The target is a porin domain-containing protein from Flavobacteriales.

Target sequence: MKKNLRNILALSLGLMTTVAFAQDWNVDSRTRIDMSGDNSKMSTDQRVTVGTTWGGDAWGIHVSSDVNYTLAGTNGAGASMNIYEAYASTDLMGYASLTAGRQDLNYGSGALMSSNDWAASRTTWDGMKFGLNLDMADITVGYHSQNGGAADEESTGNMWVNAGGEFSGWKVNVLYMTEQAMGESGDAATGIDISGELMGAGISASMNTDYAGGEMNMLGVSYAVNDDMNVVAGYTTYGETGFTMAGTNMDGSWMETGGVGYLGANDENISIGGTYAMGAFNLGATMHMITDSKDDTYERDVMELSLGYSLNDNAGVSLKYATDNNGTETDTKYMWVTLNVGL

Starting minibinder sequence: SDGDRSVNTAGALQVAAYLYQNGVISRAQFLEIKDRLEQVGEDDVEAFLEILQLIEDRADASKAAGNDSGEARFARAAAYRNIPKLRRRALR

Backbone model:
């Protein structure tokens, strides 16, 4: 009796202390009101993410869930709850790391592999990756299944190698991916990203090829005018066959990060913008001038304005206003008001 | 490269892929467009224009069905910007 009770108590205390020892919580909420000009009714989308991580230096388990719905239902009607992330990681005897499960993955510029956080349902990858931390570079090799339950002709996924490092103050990232279909390797996509500082200005370059051989290249220059003001300029080109990759930040980045999403074949974008911090306020403006190198009648102009206000350490409100003439005489106006609350 | 052709089937496929990836068209609709684009000859302008019109019709149907997510709206806007360019080039 006493021995068995002591053993049960010790096991229970061990389990309780293990859980309490290494748990981190992640909770955030996004409420986004779409007030864009072509919609006479406001639409408000709600996303709440709750996640937790257990583990230590040599192992970890992470789980997170999204609750998504449009503010229009009653008693939970029209709401969904989905696992956003669910993975485990372990050290492999000091040589490498292994991560397995549903992951939010981002490499380089995000043009080939990223989560598209603007979307209600973010992009995740179900798979495995091995990581090596070398003196000069971090190398990851992975596989993700995109469509693992379908018939042979529907089974798809990606294999990738990512290498990132810093050399003489310049950060370099190279991503190589192959499309996996029906158990065979298909076409390849590549991404090369370089960033650093030159004569006091931040420089970035990104060179990308999609699975179809489409090309997208970006060059960016940034300059901190002072502690509160930053200016940026960018130049982006699309090849003659365009460029697109499934589910990336490019799909929705226009609305959250100031990008214009995917452009068309032969498009060139020149952008200039800046940000200004003033107390709890953060202001931003960006202008995009988009032309087509094969159609001199095409000119698309996009203007973005943003205003952010920190309500407190855990909450902020932002407004995004944009105009896009669509390369025509007809303008589209966009306006979002977003409330973020989180730990 | 295929990008220099007046019939830019790769450019049209990019638009259809973007519509599919953002929930504007179904996988079956995307595969139909892909299969038809693969059958278009280098100078088959009439067939190409029919496929461009199909892509626009699918975007219109998505809008009419009330598919109003931000992703869907931006993907449709991209189609409405790029289909006329592809059409103009094919008619050159």
């Amino acid at each position: 009796m006493k021995k068995n009770l002591r053993n049960i108590l010790a096991l229970s205390l061990g389990l309780m202390t293990t859980v309490a020892f290494a748990q981190d919580w992640n909770v955030d909420s996004r409420t986004r009101i779409d007030m864009s000009g072509d919609n006479s009714k406001m639409s408000t989308d709600q996303r709440v993410t709750v996640g937790t991580t257990w583990g230590g230096d040599a192992w970890g388990i992470h789980v997170s869930s999204d609750v998504n719905y449009t503010l229009a239902g009653t008693n939970g009607a029209g709401a969904s709850m989905n696992i956003y992330e669910a993975y485990a990681s372990t050290d492999l005897m000091g040589y490498a790391s292994l991560t397995a499960g549903r992951q939010d993955l981002n490499y380089g510029s995000g043009a080939l592999m990223s989560s598209n956080d603007w979307a209600a349902s973010r992009t995740t990858w179900d798979g495995m990756k091995f990581g090596l931390n070398l003196d000069m570079a971090d190398i990851t090799v992975g596989y993700h299944s995109q469509n693992g339950g379908a018939a042979d002709e529907e089974s798809t996924g990606n294999m990738w190698v990512n290498a990132g490092g810093e050399f003489s103050g310049w950060k370099v990232n190279v991503l190589y991916m192959t499309e996996q279909a029906m158990g065979e390797s298909g076409d390849a996509a590549t991404g090369i990203d370089i960033s650093g500082e030159l004569m006091g200005a931040g420089i970035s370059a990104s060179m990308n090829t999609d699975y179809a051989g489409g090309e997208m290249n970006m060059l960016g220059v940034s300059y901190a005018v002072n502690d509160d003001m930053n200016v940026v300029a960018g130049y982006t080109t699309y090849g003659e066959t365009g460029f697109t990759m499934a589910g990336t930040n490019m799909d929705g980045s226009w609305m959250e990060t100031g990008g214009v999403g995917y452009l068309g074949a032969n498009d060139e974008n020149i952008s200039i913008g800046g940000t200004y911090a003033m107390g709890a306020f953060n202001l931003g403006a960006t202008m995009h001038m988009i032309t087509d190198s094969k159609d001199d009648t095409y000119e698309r102009d996009v203007m973005e304005l943003s205003l952010g206000y920190s309500l407190n350490d855990n909450a902020g409100v932002s407004l995004k206003y944009a105009t896009d003439n669509n390369g025509t005489e007809t303008d589209t106006k966009y306006m979002w008001v977003t409330l973020n609350v989180g730990l | 490269s295929d990008g220099d052709r007046s019939v830019n089937t790769a450019g049209a496929l990019q638009v259809a892929a973007y519509l599919y990836q953002n929930g504007v068209i179904s996988r079956a609709q995307f595969l139909e467009i892909k299969d038809r684009l693969e059958q278009v000859g280098e100078d088959d302008v009439e067939a190409f224009l029919e496929i461009l019109q199909l892509i626009e019709d699918r975007a219109d149907a998505s809008k009419a069905a009330g598919n109003d997510s931000g992703e869907a709206r931006f993907a449709r806007a991209a189609a409405y910007r790029n289909i006329p360019k592809l059409r103009r080039r094919a008619l050159r």

All structures and binding outcomes here are computed predictions, untested by experiment.

## Round 1: positions 70 and 82

The binder receives glutamine in place of Gly70 and tyrosine in place of Asn82, both in helix 4. Gly70 has no steady target contact, while Asn82 grazes the target's Gly264 and Asp267.

Predicted binding is reduced, so the starting design remains the parent sequence. The variant cannot be placed reliably on the target, leaving no contacts to explain why.

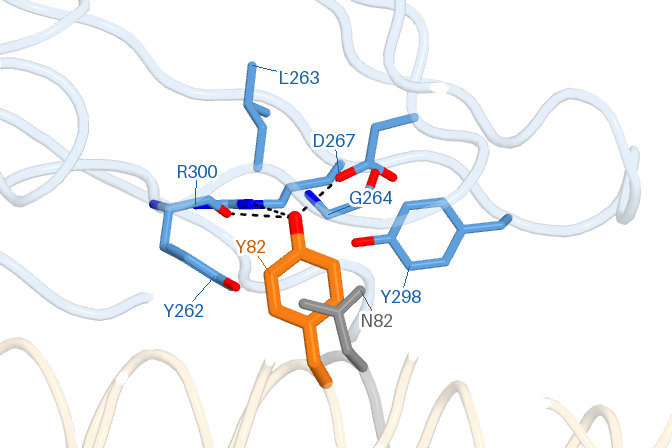
Tyrosine in place of binder Asn82 near target Gly264 and Asp267, with the old side chain gray, the new one orange and target residues blue. Here and below, any dashes link polar atoms that lie close in one sampled model; the text follows the consensus of the predictions, so the two can differ.

## Round 2: positions 85 and 92

Glutamate goes in place of both Lys85 in helix 4 and the terminal Arg92. Lys85 forms salt bridges with target Asp267 and Asp292 and rests against Tyr298. Arg92 hydrogen-bonds to the backbone of target Lys294.

The calculation strongly disfavors the pair and finds no dependable binding mode. A negative charge facing two aspartates would plausibly turn attraction into repulsion, though either mutation could contribute.

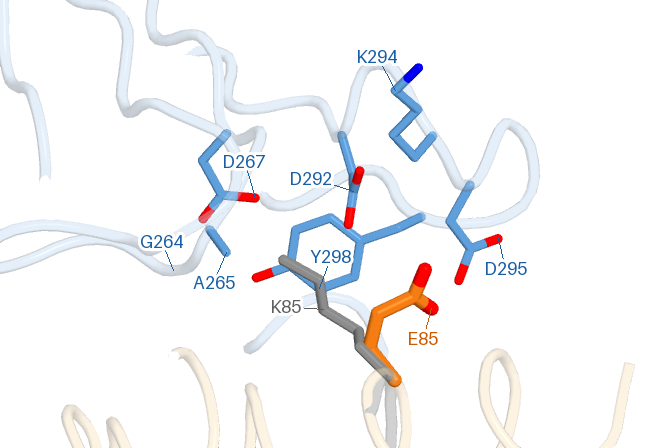
Glutamate in place of binder Lys85, overlaid on the parent's pose beside target Asp267, Asp292 and Tyr298.

## Round 3: positions 74 and 85

Helix 4 takes serine in place of Phe74 and arginine in place of the salt-bridging Lys85. Phe74 nestles among the target's Trp118, Trp254, Met255, Tyr334 and Trp336.

This is a far poorer predicted binder, with no settled position on the target. Arginine preserves the positive charge, so suspicion falls more on serine, which is too small and polar to fill an aromatic pocket.

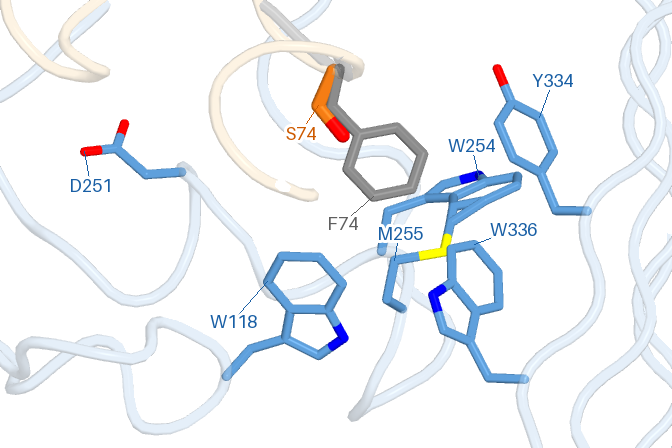
Serine in place of binder Phe74, overlaid on the parent's pose among target Trp118, Trp254, Tyr334 and Trp336.

## Round 4: positions 71 and 74

This round puts valine in place of Glu71 and glutamine in place of Phe74. Glu71, also in helix 4, lies against target Trp118 and Ala119, beside the pocket that Phe74 occupies.

Predicted binding is much weaker, and the complex is too uncertain to interpret. Both polar replacements at 74 accompany large losses, suggesting that the ring matters, although neither is tested alone.

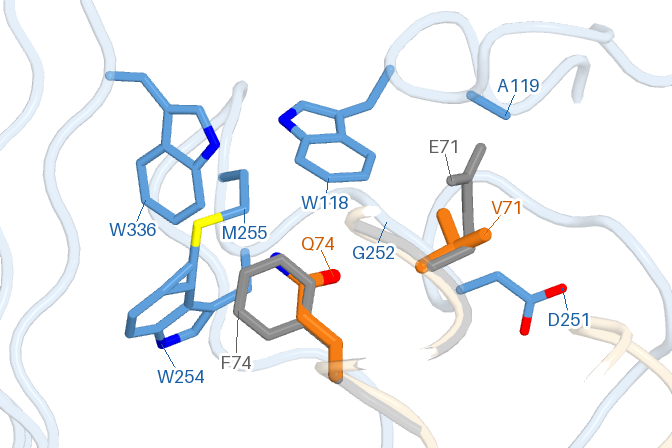
Glutamine in place of binder Phe74 and valine in place of Glu71, overlaid on the parent's pose near target Trp118, Ala119 and Trp254.

## Round 5: positions 1 and 71

The mutations are glycine in place of Ser1, which has no lasting target contact, and phenylalanine in place of Glu71, next to target Trp118 and Ala119.

Predicted binding is greatly reduced, and no reliable complex emerges. Since Ser1 lies outside the interface, the likelier cause is a bulky ring crowding this target loop.

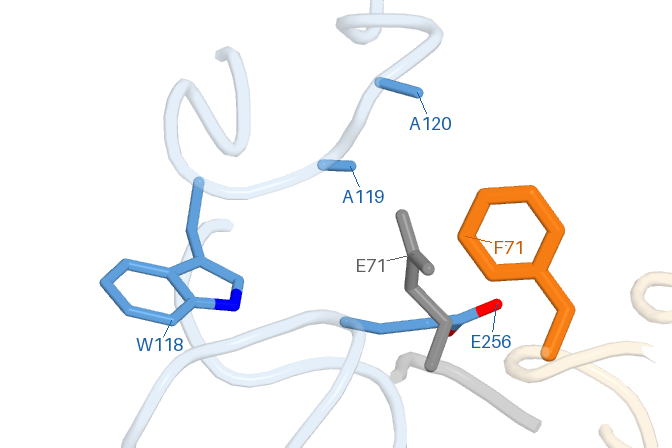
Phenylalanine in place of binder Glu71, near target Trp118, Ala119 and Ala120.

## Round 6: positions 18 and 85

Leucine goes in place of Tyr18 in helix 1, and tryptophan in place of Lys85. Tyr18 touches target Asp251 and Tyr262 and hydrogen-bonds to the Asp251 backbone, while Lys85 pairs with two target aspartates.

The variant is a much poorer predicted binder, and its placement is unresolved. Leucine lacks tyrosine's hydroxyl and tryptophan cannot form salt bridges, so both may sacrifice useful polar contacts.

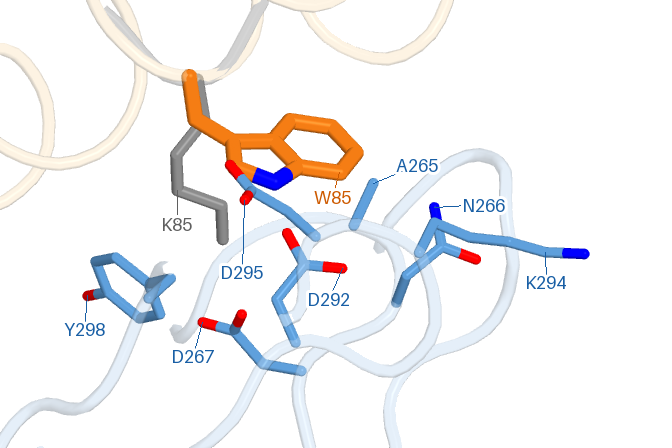
Tryptophan in place of binder Lys85, overlaid on the parent's pose near target Asp267, Asp292 and Tyr298.

## Round 7: positions 21 and 70

The binder takes leucine in place of Gln21, which meets target Ala246 from helix 1, and glutamate in place of Gly70, which has no steady partner.

Predicted binding is improved, and both mutations enter the parent sequence. Leu21 still meets Ala246. Glu70 forms a salt bridge with target Arg32 and both hydrogen-bonds to and leans on target Trp118. These gains may outweigh its closeness to the negative target Asp34 and some lost helix 1 contacts with target Thr244 and Asp251.

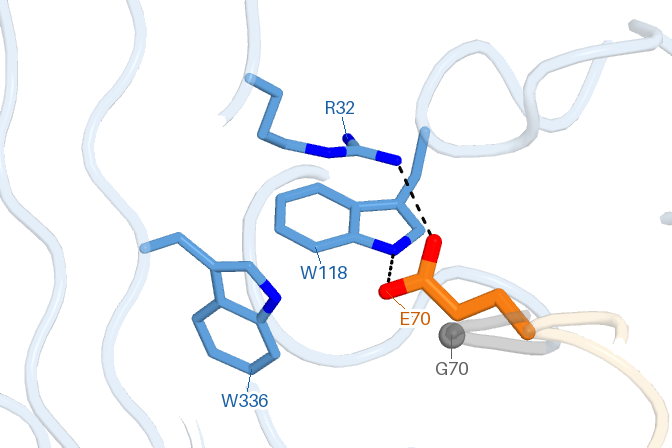
Glutamate in place of binder Gly70, with target Arg32, Trp118 and Trp336.

## Round 8: positions 10 and 81

Glutamine goes in place of Ala10 in helix 1, and tryptophan in place of Arg81 in helix 4. Ala10 touches target Thr241. Arg81 lies against target Arg300 despite their like charges, forms a salt bridge with Asp324 and hydrogen-bonds to Asn326.

The pair is heavily disfavored by the calculation, which yields no trustworthy arrangement. Losing arginine's polar network could be responsible, as could extra bulk at 10.

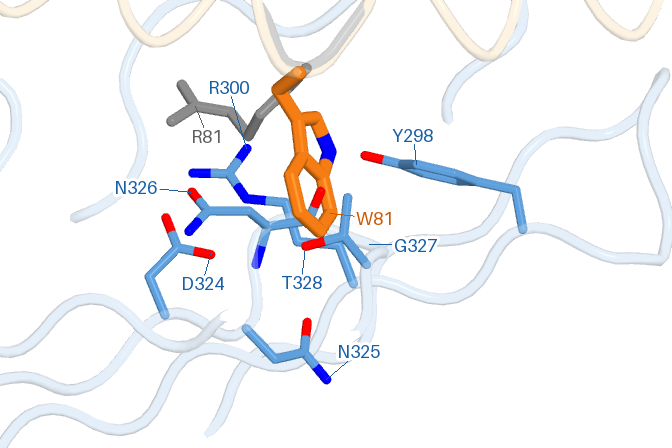
Tryptophan in place of binder Arg81, overlaid on the parent's pose near target Arg300, Asp324 and Asn326.

## Round 9: positions 18 and 89

This variant has methionine in place of Tyr18 and aspartate in place of Arg89. Tyr18 now hydrogen-bonds to target Asp251 and touches Tyr262. Arg89, late in helix 4, rests on target Lys294.

Predicted binding is weaker. Met18 keeps the Tyr262 contact without the hydrogen bond, and Asp89 makes no steady contact. New contacts from binder Arg81 and Arg88 apparently do not compensate.

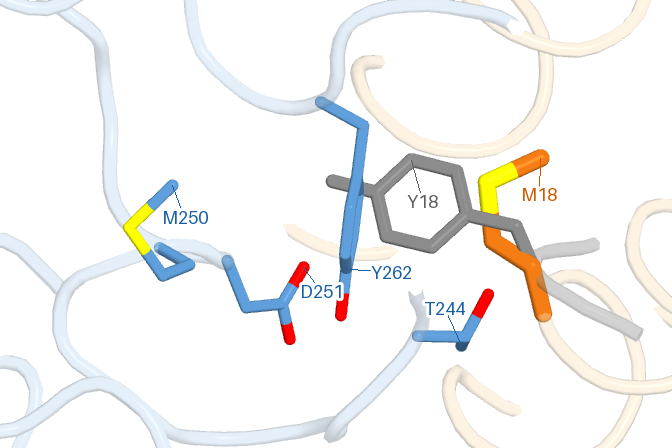
Methionine in place of binder Tyr18, near target Asp251 and Tyr262.

## Round 10: positions 14 and 89

Methionine goes in place of Gln14, which sits against target Gly242 from helix 1, and glutamine in place of Arg89, the neighbor of target Lys294.

The result is a far poorer predicted binder without a well-defined complex. Methionine lacks the amide that lets glutamine bond to a loop's backbone, but its effect cannot be separated from the change at 89.

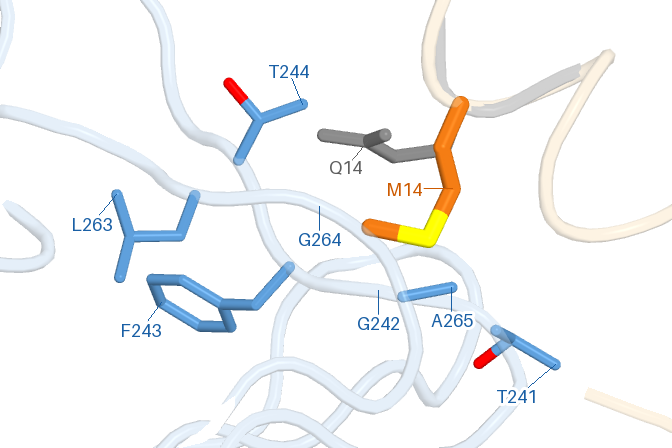
Methionine in place of binder Gln14, overlaid on the parent's pose near target Gly242, Phe243 and Leu263.

## Round 11: positions 10 and 70

The binder receives glycine in place of Ala10, beside target Thr241, and serine in place of Glu70, the partner of target Arg32 and Trp118.

Predicted binding is much stronger, and this becomes the parent sequence. Gly10 only brushes Thr241, Ser70 skims target Asp34, Trp118 and Trp336, and binder Phe74 gains contact with Trp118. Less crowding at 10 or less repulsion from Asp34 might help, but the contacts do not readily explain so large a gain.

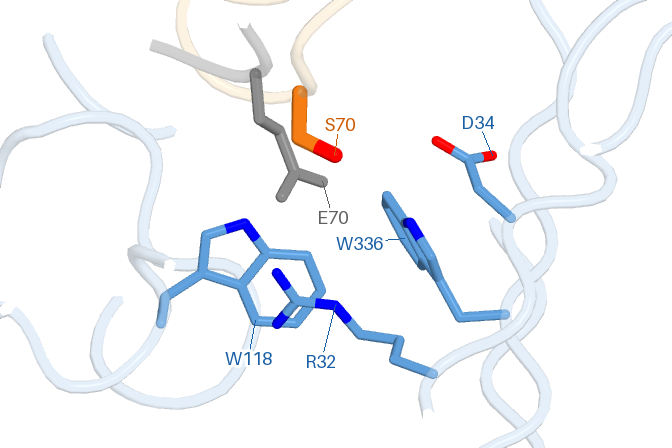
Serine in place of binder Glu70, with target Arg32, Asp34, Trp118 and Trp336.

## Round 12: positions 21 and 70

Glutamine returns in place of Leu21, which touches target Ala246, and glutamate in place of the lightly engaged Ser70.

The calculation favors this variant, making it the parent sequence. Gln21 keeps the Ala246 contact and adds a hydrogen bond to target Thr244. Glu70 regains its salt bridge with target Arg32 and hydrogen-bonds to Trp118 and Trp336, while binder Phe74 loses contact with Trp118. The added polar bonds probably help, and the result hints that Gly10 drives the previous round's gain.

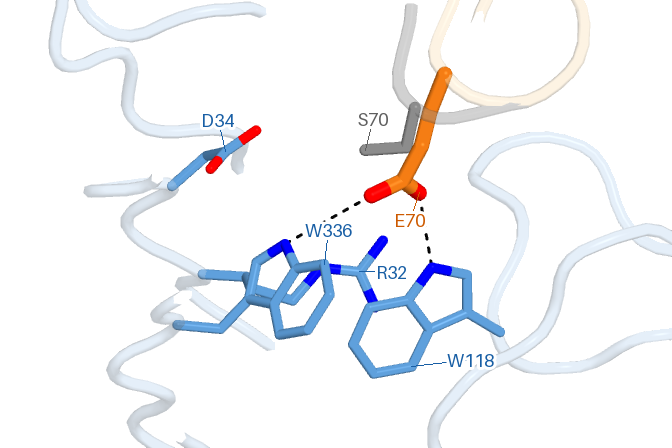
Glutamate in place of binder Ser70, with target Arg32, Asp34, Trp118 and Trp336.

## Round 13: positions 71 and 74

Arginine goes in place of Glu71, now only grazing target Ala119 and Ala120, and tyrosine in place of Phe74, seated against target Trp254, Tyr334 and Trp336.

Predicted binding is sharply reduced, with no credible placement. The pocket may not tolerate even an added hydroxyl, or the longer, oppositely charged side chain at 71 may be disruptive.

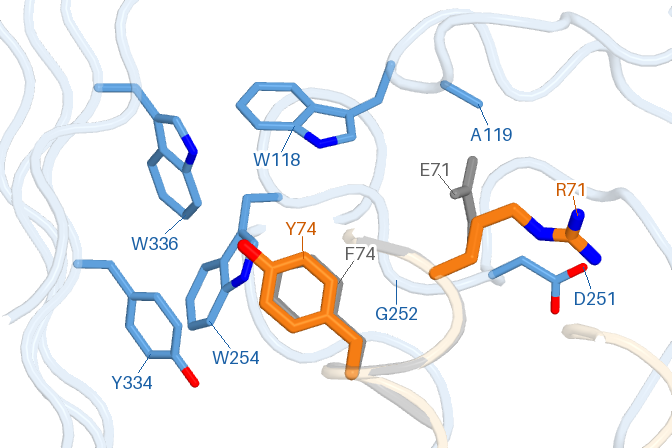
Tyrosine in place of binder Phe74 and arginine in place of Glu71, overlaid on the parent's pose near target Ala119, Trp254 and Trp336.

## Round 14: positions 14 and 73

Methionine goes in place of both Gln14 and Arg73. Gln14 hydrogen-bonds to the target backbone at Phe243 and Leu263, and Arg73 in helix 4 forms a salt bridge with target Asp34.

Predicted binding is far weaker, and the binding mode is uncertain. Methionine can reproduce neither interaction, so either loss could matter.

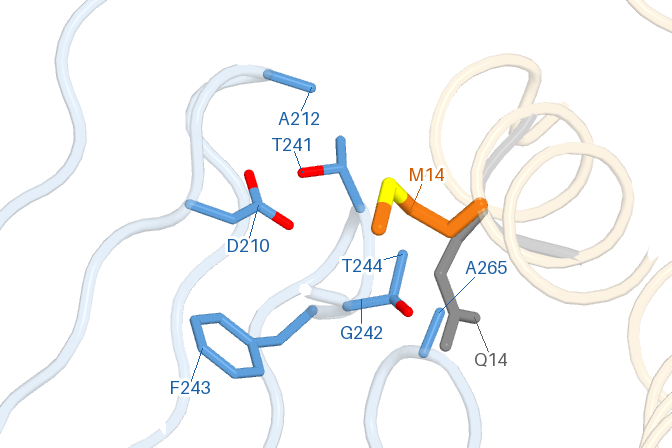
Methionine in place of binder Gln14, overlaid on the parent's pose near target Gly242, Phe243 and Thr244.

## Round 15: positions 6 and 84

Glutamate goes in place of Ser6 in the opening loop and of Pro84 in helix 4. Neither original residue consistently touches the target.

The variant is a poorer predicted binder and is set aside. Glu84 makes no steady contact, but Glu6 approaches target Glu240. That repulsion may outweigh new contacts made by binder Phe74 and Arg88.

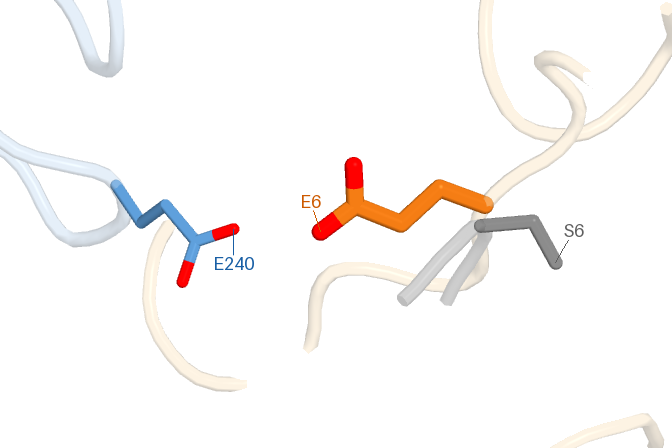
Glutamate in place of binder Ser6, beside target Glu240.

## What the predictions favor

The best design comes from round 12 and is a far better predicted binder than the start. It differs only by glycine in place of Ala10 and glutamate in place of Gly70.

Final sequence: SDGDRSVNTGGALQVAAYLYQNGVISRAQFLEIKDRLEQVGEDDVEAFLEILQLIEDRADASKAAGNDSEEARFARAAAYRNIPKLRRRALR

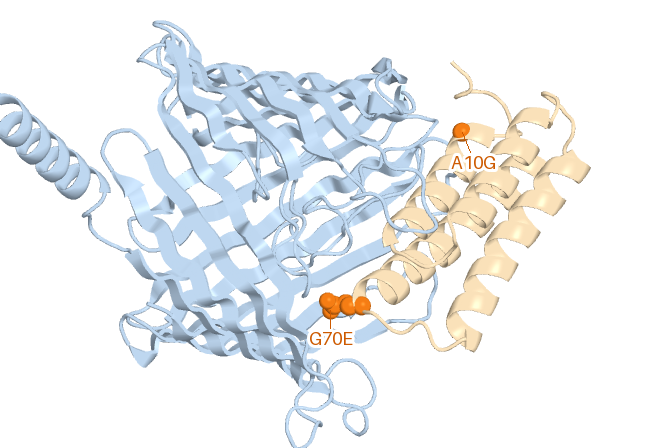
The final complex, with the target pale blue, the binder pale orange and side chains that differ from the start as orange spheres.

Because the mutations come in pairs, preferences at single positions are inferences. On binder helix 4, the predictions favor phenylalanine at 74 for the target's aromatic pocket, flanked by complementary charges: Glu70 for target Arg32, Arg73 for Asp34, Arg81 for Asp324, and Lys85 for Asp267 and Asp292. Binder Arg88, Arg89 and Arg92 extend the interface to target Lys294 and Asp295.

On helix 1, they favor a very small residue at 10, hydrogen-bonding glutamines at 14 and 21, and tyrosine at 18 against target Asp251 and Tyr262.

They disfavor variants that add polarity at 74, replace Glu71, trade the polar side chains at 14, 73, 81 or 85 for hydrophobic ones, or put acidic residues at 6 or 85, where the target is already negative.